The target is the Na+-translocating membrane potential-generating system MpsC domain-containing protein from Thermoanaerobacteraceae.

Target sequence: MKGMLESKINEEMIKITKEAIGRGAEAAKTRICEDMIIVRLSKSLTHEERQIISTAEGKRLVKELRQLLDEILKPKFTEMIMRLTGCQVVGIYRDINPEKGEYVYLFILDKNLEEDLKSR

Starting nanobody, numbered sequentially along the chain: QVQLVESGGGSVQAGGSLRLSCAASGKTSDINMMGWFRQAPGKEREGVAALYIYLGKTYYADSVKGRFTVSLDNAKNTVYLQMNSLKPEDTALYYCAAAERVPKKPTAFEGYDYWGQGTQVTVSA

This is the structural model for those sequences.
């Protein structure tokens, strides 16, 4: 049942943010659909970020900072997906909404993981 | 670092049943696949059954399909192998194995990182 794997991916995503960049995400929500894994990751703004986020310049700077930190996280997330699924990751799409402290990842796999679940 | 301890081996007559247990300890959260392997005297070690922990998907060698069942008790970090309709050909030393990375071939021993010491199963005609 894919719910256990989705929960394990949530745990690993949060753990990786704590270990790699020091401040862990508060939550992750994962859905496995066909050959895709979709993760919504919540990482609240810091107090300092909250002070500047209301201006256009501040918003841009916070997004740029988080994009740079994500370059550290992305290869670690990708390795974790491959380790837990036994699949290769053939595509990654991501975006960051700095005002909401939200990251969205879409991992494209080399095979349909949902179909593997059904062939028990 | 994960330790695996098998139990439940013994002697039984053909047609009988046994249940093997494999208790896992240590960094068990790093384990994604558990497997059962066996080695008869003079033969190569072969995969018998495997369980993909987070998907619940099971794999079996053709020689045991329909007779053996692998299952997991998450609360006890214990994997079981229920062996029914045992045959003399099932006589072997049975090993529990665990893998951190989901193997390409779940019944191939090369994909497994941790191994128990084994428990003997002997099936009399």
């Amino acid at each position: 049942m894919k719910g256990m794997l989705e929960s394990k991916i949530n745990e690993e995503m949060i753990k990786i943010t704590k270990e790699a960049i020091g401040r862990g995400a508060e939550a992750a929500k994962t859905r496995i659909c066909e050959d895709m894994i979709i993760v919504r990751l919540s990482k609240s703004l810091t107090h300092e970020e909250r002070q500047i986020i209301s201006t256009a310049e501040g918003k841009r700077l916070v997004k740029e900072l988080r994009q740079l930190l994500d370059e550290i996280l992305k290869p670690k997330f990708t390795e974790m997906i491959m380790r837990l699924t036994g699949c290769q990751v053939v595509g990654i799409y991501r975006d960051i909404n700095p005002e909401k402290g939200e990251y969205v990842y879409l991992f494209i796999l080399d095979k349909n993981l949902e179909e593997d679940l059904k062939s028990r | 670092q994960v330790q695996l301890v098998e139990s439940g081996g013994g002697s039984v007559q053909a047609g009988g049943s046994l249940r093997l247990s494999c208790a896992a300890s240590g960094k068990t959260s790093d384990i994604n696949m558990m497997g059962w392997f066996r080695q008869a005297p003079g033969k190569e070690r072969e995969g018998v059954a495997a369980l993909y922990i987070y998907l619940g998907k099971t794999y079996y060698a053709d020689s045991v399909k329909g007779r053996f069942t692998v299952s997991l008790d998450n609360a006890k970090n214990t994997v079981y192998l229920q062996m029914n309709s045992l045959k003399p050909e099932d006589t072997a030393l049975y090993y529990c194995a665990a893998a951190e990375r989901v193997p390409k071939k779940p019944t191939a021993f090369e994909g497994y990182d941790y191994w128990g010491q084994g428990t003997q199963v002997t099936v009399s005609a």

All structures and binding effects described here are computed predictions, not measurements.

The first design applies N32W to the starting nanobody, which serves as the baseline. Asn32, in CDR1, only grazes the target's Arg83 and Leu84. Once N32W is made, the predicted interaction with the target is undermined. The model cannot place this binder with confidence, so its contacts are unknown. A bulky indole may simply lack room so close to the target's helix.

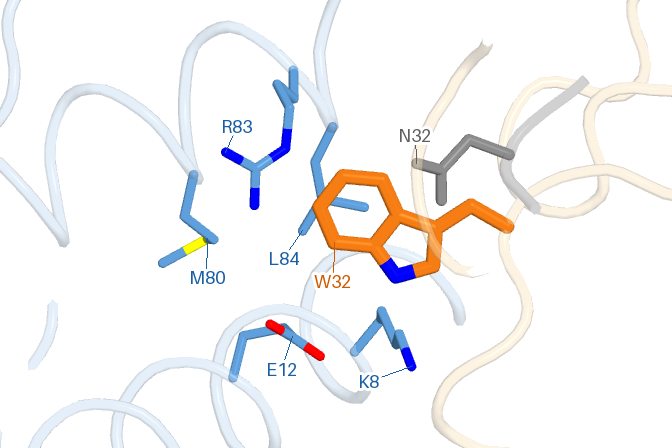
Close-up of N32W near the target's Lys8, Glu12, Arg83 and Leu84, with the old side chain in gray, the new one in orange and target residues in blue. Here and below, any dashes link polar atoms that lie close in one sampled model; the description keeps to bonds found in a majority of the models.

N32A trims the same asparagine beside the target's Arg83 and Leu84 to a methyl group. For the N32A variant, the predicted affinity improves, and it becomes the baseline. Ala32 makes no lasting contact itself, but other binder residues gain some: Asp30 forms a salt bridge with the target's Lys8, Tyr54 reaches its Leu84, and Leu55 reaches its Lys2. Taken with the tryptophan result, this suggests that a small residue here lets the neighboring loops settle against the target.

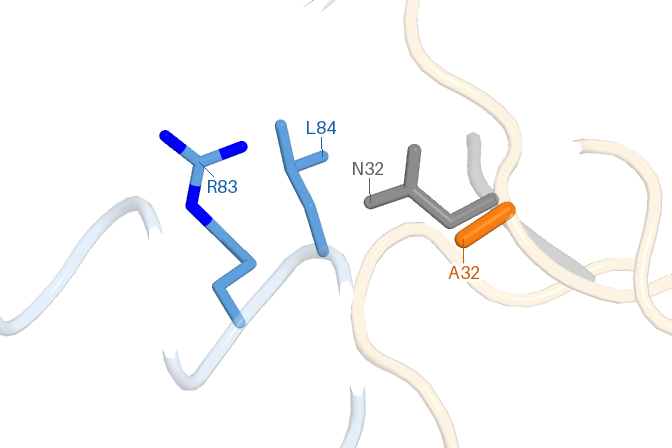
Close-up of N32A with the target's Arg83 and Leu84.

I53S replaces a CDR2 isoleucine that brushes the target's Met4. In terms of predicted binding, I53S makes the binder inferior to the baseline. No reliable pose emerges, and so slight a contact hardly explains the loss. The branched, hydrophobic side chain may help shape CDR2 in a way that serine cannot.

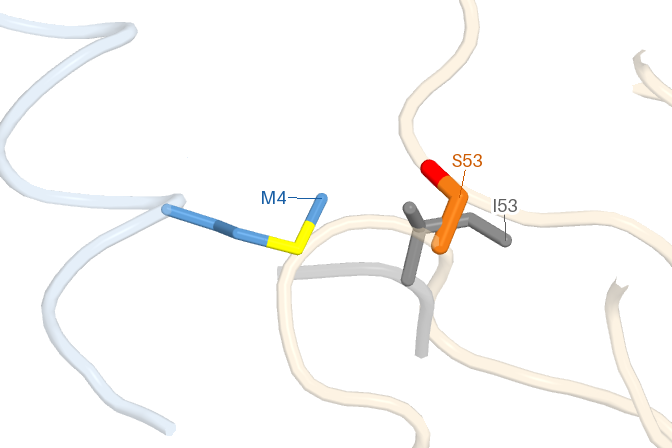
Close-up of I53S with the target's Met4.

Y54V alters the next CDR2 residue, whose ring lies against the target's Met4, Leu5, Lys8 and Leu84. In the computational screen, Y54V is predicted to weaken binding sharply. The placement of the binder becomes uncertain. Valine is hydrophobic but short, and probably cannot cover a patch that spans two target helices as a broad aromatic ring does.

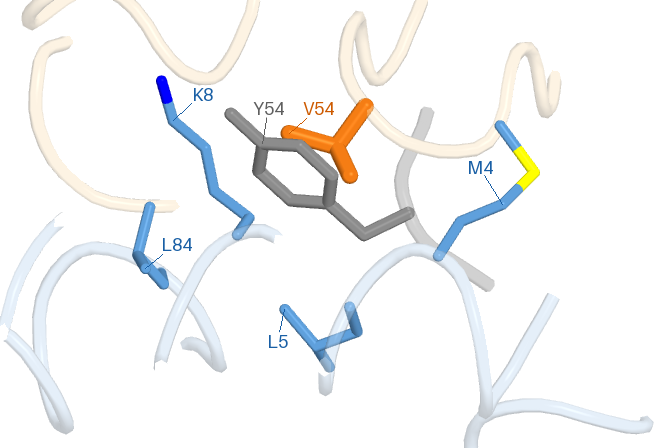
Close-up of Y54V with the target's Met4, Leu5, Lys8 and Leu84.

Y52F removes the hydroxyl from Tyr52 in CDR2, which hydrogen-bonds to the backbone of the target's Leu84. Per the model, Y52F probably impairs recognition of the target severely. There is no dependable complex to inspect. Phenylalanine keeps nearly all the bulk without the hydrogen bond, so it may press a nonpolar ring against a backbone group left with no partner.

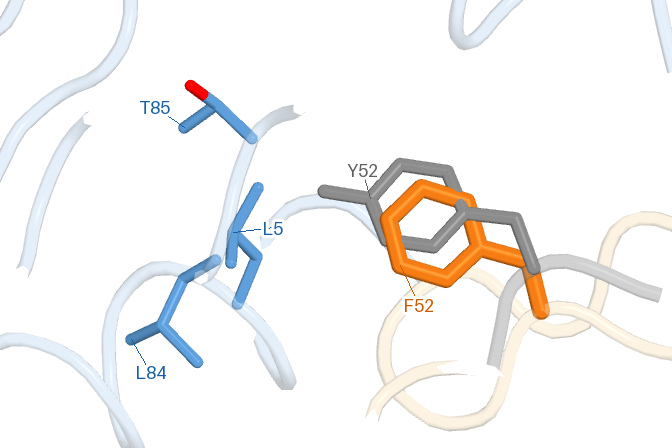
Close-up of Y52F with the target's Leu5, Leu84 and Thr85.

K57S shortens Lys57 in CDR2, which rests against the target's Asp116 and forms a salt bridge with it. Essentially no effect on affinity is expected from K57S, and the baseline stays as it is. Ser57 gives up the salt bridge and only skims the target's Leu117. The ion pair apparently adds little, as is common when both charges can interact with water instead.

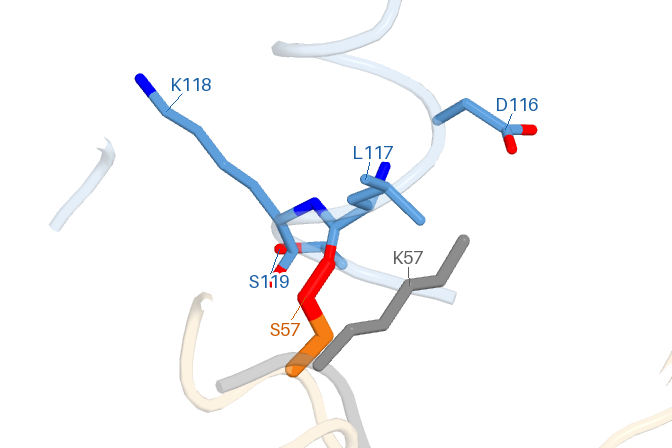
Close-up of K57S with the target's Asp116, Leu117, Lys118 and Ser119.

V102Q changes a CDR3 valine that sits against the target's Thr85 and Gly86 and makes a backbone-to-backbone hydrogen bond with its Arg83. Once V102Q is made, the modelled interaction is weakened. The binder has no well-defined pose. Glutamine could in principle make the same backbone bond, so the likelier cause is a longer, polar, flexible side chain fitting poorly where compact valine sat.

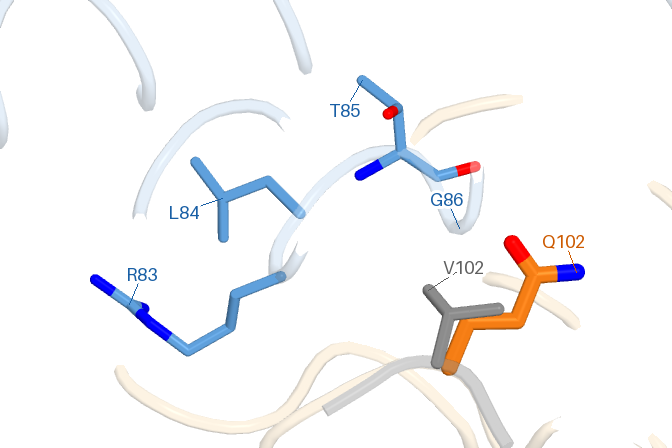
Close-up of V102Q, laid onto the baseline pose, with the target's Arg83, Leu84, Thr85 and Gly86.

Y52W puts a larger ring in place of the tyrosine bonded to the backbone of the target's Leu84. For the Y52W variant, the computed affinity declines steeply. The model finds no convincing arrangement of the two proteins. Tryptophan can donate a hydrogen bond, but from a different spot on a wider ring, so it probably adds bulk without reproducing the tyrosine's bond.

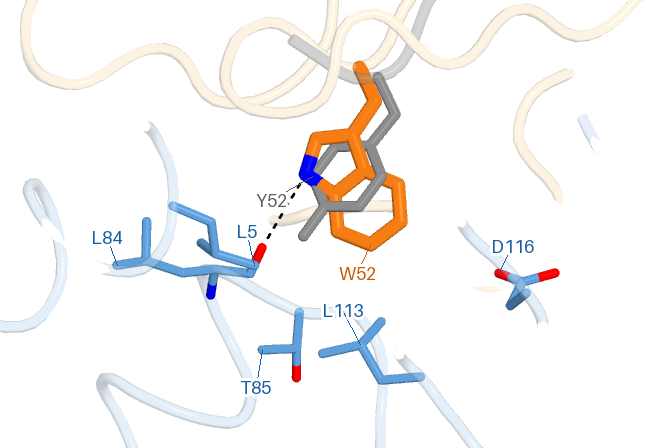
Close-up of Y52W with the target's Leu5, Leu84, Thr85, Leu113 and Asp116.

L55Y+V102D changes two loops together. Leu55 in CDR2 contacts the target's Lys2, Leu5 and Leu117, while Val102 in CDR3 meets its Arg83, Thr85 and Gly86. In terms of predicted binding, L55Y+V102D makes the binder far inferior to the baseline. The pose is unresolved, and the loss cannot be assigned to either swap. Tyrosine might crowd the target's leucines, and aspartate would bring a charge close to backbone carbonyls that cannot compensate for it.

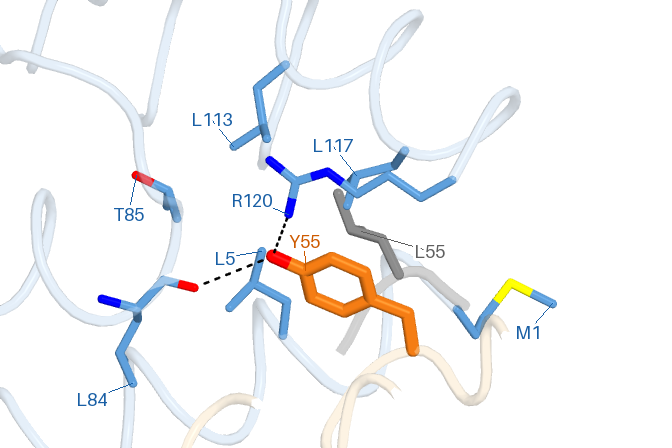
Close-up of L55Y with the target's Met1, Leu5, Leu84, Thr85, Leu113, Leu117 and Arg120.

R101Y replaces the CDR3 arginine that forms a salt bridge with the target's Glu79 and lies along its Arg83. In the screen, R101Y is predicted to weaken binding. No trustworthy contacts can be read from the model. Tyrosine could still lie against an arginine, but it offers Glu79 no positive charge, which suggests that this salt bridge matters more than the one at binder position 57.

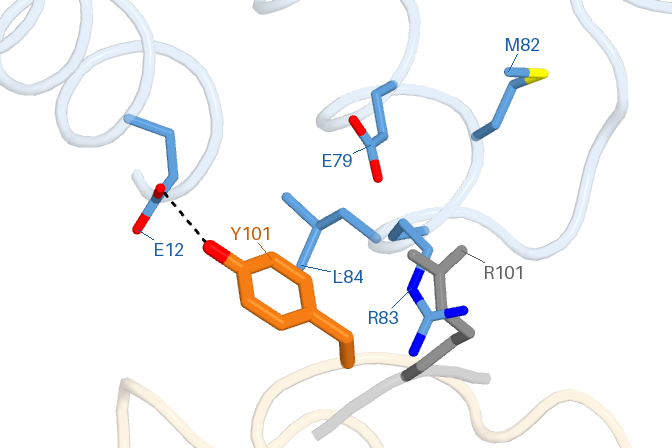
Close-up of R101Y with the target's Glu12, Glu79, Met82, Arg83 and Leu84.

D30E+K57D lengthens one charged side chain and reverses the charge of another. Asp30 in CDR1 pairs with the target's Lys8 and sits near its like-charged Glu12, while Lys57 pairs with the target's Asp116. Per the model, D30E+K57D probably does serious harm to recognition of the target. The binder's position is again in doubt. Asp57 would face another aspartate, and repulsion could cost more than merely losing the lysine did. Glu30 might also come closer to Glu12, and this design does not separate the two effects.

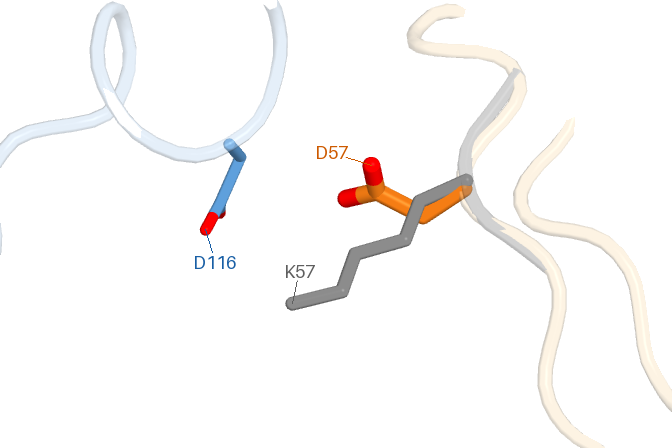
Close-up of K57D, laid onto the baseline pose, with the target's Asp116.

K57Y exchanges the lysine paired with the target's Asp116 for an aromatic residue. The expected effect of K57Y on affinity is strongly beneficial, and the baseline now carries N32A+K57Y. Tyr57 hydrogen-bonds to the target's Glu114 and lies against its Leu117 and Lys118. Elsewhere, the binder's Pro103 gains a backbone hydrogen bond to the target's Arg120, while Asp30 loses its salt bridge to Lys8 and Leu55 loses contact with Leu117. Since serine does as well as lysine here, the gain plausibly comes from the ring covering nonpolar surface near the target's C-terminus, with help from the hydroxyl.

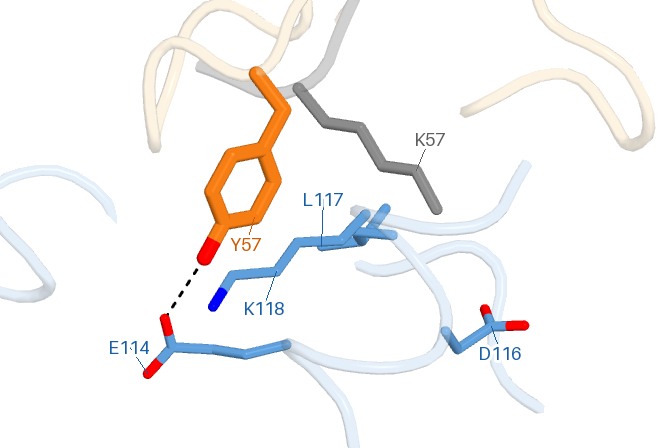
Close-up of K57Y with the target's Glu114, Asp116, Leu117 and Lys118.

Y52F is next made on this baseline, where Tyr52 still bonds to the backbone of the target's Leu84 and also touches its Leu117. Once Y52F is made, the predicted interaction is badly undermined, as before. The model yields no credible pose. Phenylalanine should be able to keep the leucine contact, so the result again suggests that a ring at this position needs its hydroxyl.

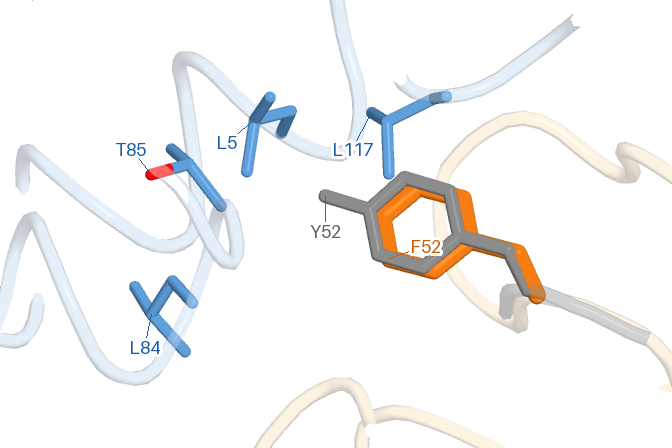
Close-up of Y52F, laid onto the baseline pose, with the target's Leu5, Leu84, Thr85 and Leu117.

V102G removes the side chain that meets the target's Thr85 and Gly86, at the residue whose backbone bonds to its Arg83. For the V102G variant, the predicted affinity falls sharply. The complex cannot be modelled with confidence. Glycine offers no side-chain packing and makes the loop more flexible, which may destabilize the backbone bond. Together with the glutamine result, this points to a need for a compact, nonpolar side chain.

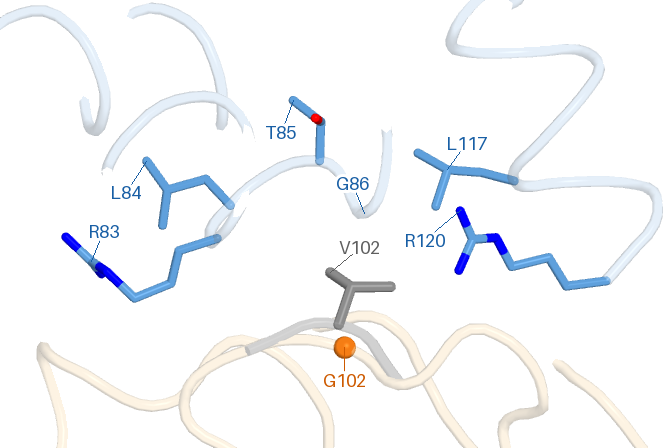
Close-up of V102G, laid onto the baseline pose, with the target's Arg83, Leu84, Thr85, Gly86, Leu117 and Arg120.

D30E+K104Q alters two residues at the margins. Asp30 now just sits near the target's like-charged Glu12, and Lys104 in CDR3 makes only glancing contact with the target's Arg120. In terms of predicted binding, D30E+K104Q leaves the binder far inferior to the baseline. No secure pose is found, and the old contacts do not explain so large a drop. Both designs containing D30E fare poorly, which casts suspicion on the longer acid, but neither tests it alone.

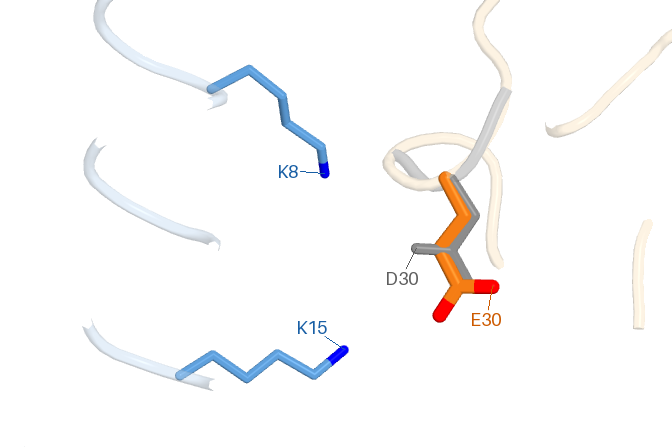
Close-up of D30E, laid onto the baseline pose, with the target's Lys8 and Lys15.

M33Q+Y52A pairs a CDR1 swap with a CDR2 swap. Met33 has no persistent contact with the target, while Tyr52 bonds to the backbone of the target's Leu84 and touches its Leu117. In the screen, M33Q+Y52A is predicted to strengthen binding, and it becomes the baseline. Neither new residue contacts the target steadily, and the pose shifts. The binder's Asp30 gains a salt bridge with the target's Lys15 and a backbone hydrogen bond to its Arg83. The binder's Leu55 moves from the target's Lys2 and Leu5 to its Thr85, and Tyr57 loses its bond to the target's Glu114.

The Tyr52 hydrogen bond is therefore dispensable, at least alongside Gln33. One reading is that a ring at position 52 is tolerated only if it makes that bond, whereas removing the ring frees the binder to seat differently. Neither swap is tested alone, so the credit belongs to the pair.

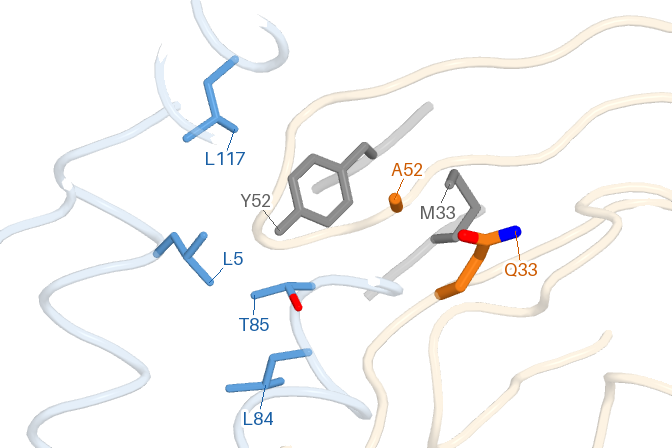
Close-up of M33Q+Y52A with the target's Leu5, Leu84, Thr85 and Leu117.

The best design overall carries N32A+M33Q+Y52A+K57Y. It is predicted to bind far better than the starting nanobody, and its interface is modelled with confidence.

Final sequence: QVQLVESGGGSVQAGGSLRLSCAASGKTSDIAQMGWFRQAPGKEREGVAALAIYLGYTYYADSVKGRFTVSLDNAKNTVYLQMNSLKPEDTALYYCAAAERVPKKPTAFEGYDYWGQGTQVTVSA

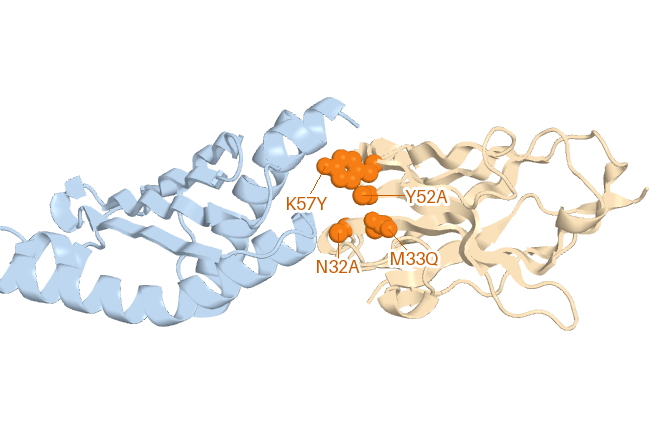
The whole final complex, with the target in pale blue, the binder in pale orange and the side chains that differ from the start as orange spheres.

For this target, the predictions favor a binder that covers its nonpolar surface and hydrogen-bonds around Arg83. In CDR2, they favor a broad aromatic at position 54 over the target's Met4, Leu5, Lys8 and Leu84, and tyrosine at 57, which in the final pose lies against the target's Asp116, Leu117 and Arg120. Leu55 adds contact with the target's Thr85 and Leu117, and Ile53 seems worth keeping despite its marginal contact. In CDR3, they favor arginine at 101 for the target's Glu79 and compact valine at 102 beside its Gly86, with Glu100 and Val102 both making backbone hydrogen bonds to the target's Arg83. In CDR1, Ser29 makes a backbone hydrogen bond to the target's Lys8, Asp30 engages its Lys15 and Arg83, and position 32 does best when small. Alanine at 52 is favored together with glutamine at 33.

The predictions argue against bulk at binder position 32, serine at 53, valine at 54, phenylalanine or tryptophan at 52, loss of the positive charge at 101, and glycine or glutamine at 102. D30E, L55Y, K57D, V102D and K104Q appear only in pairs that fare badly, so each is suspect, though its own effect remains unknown.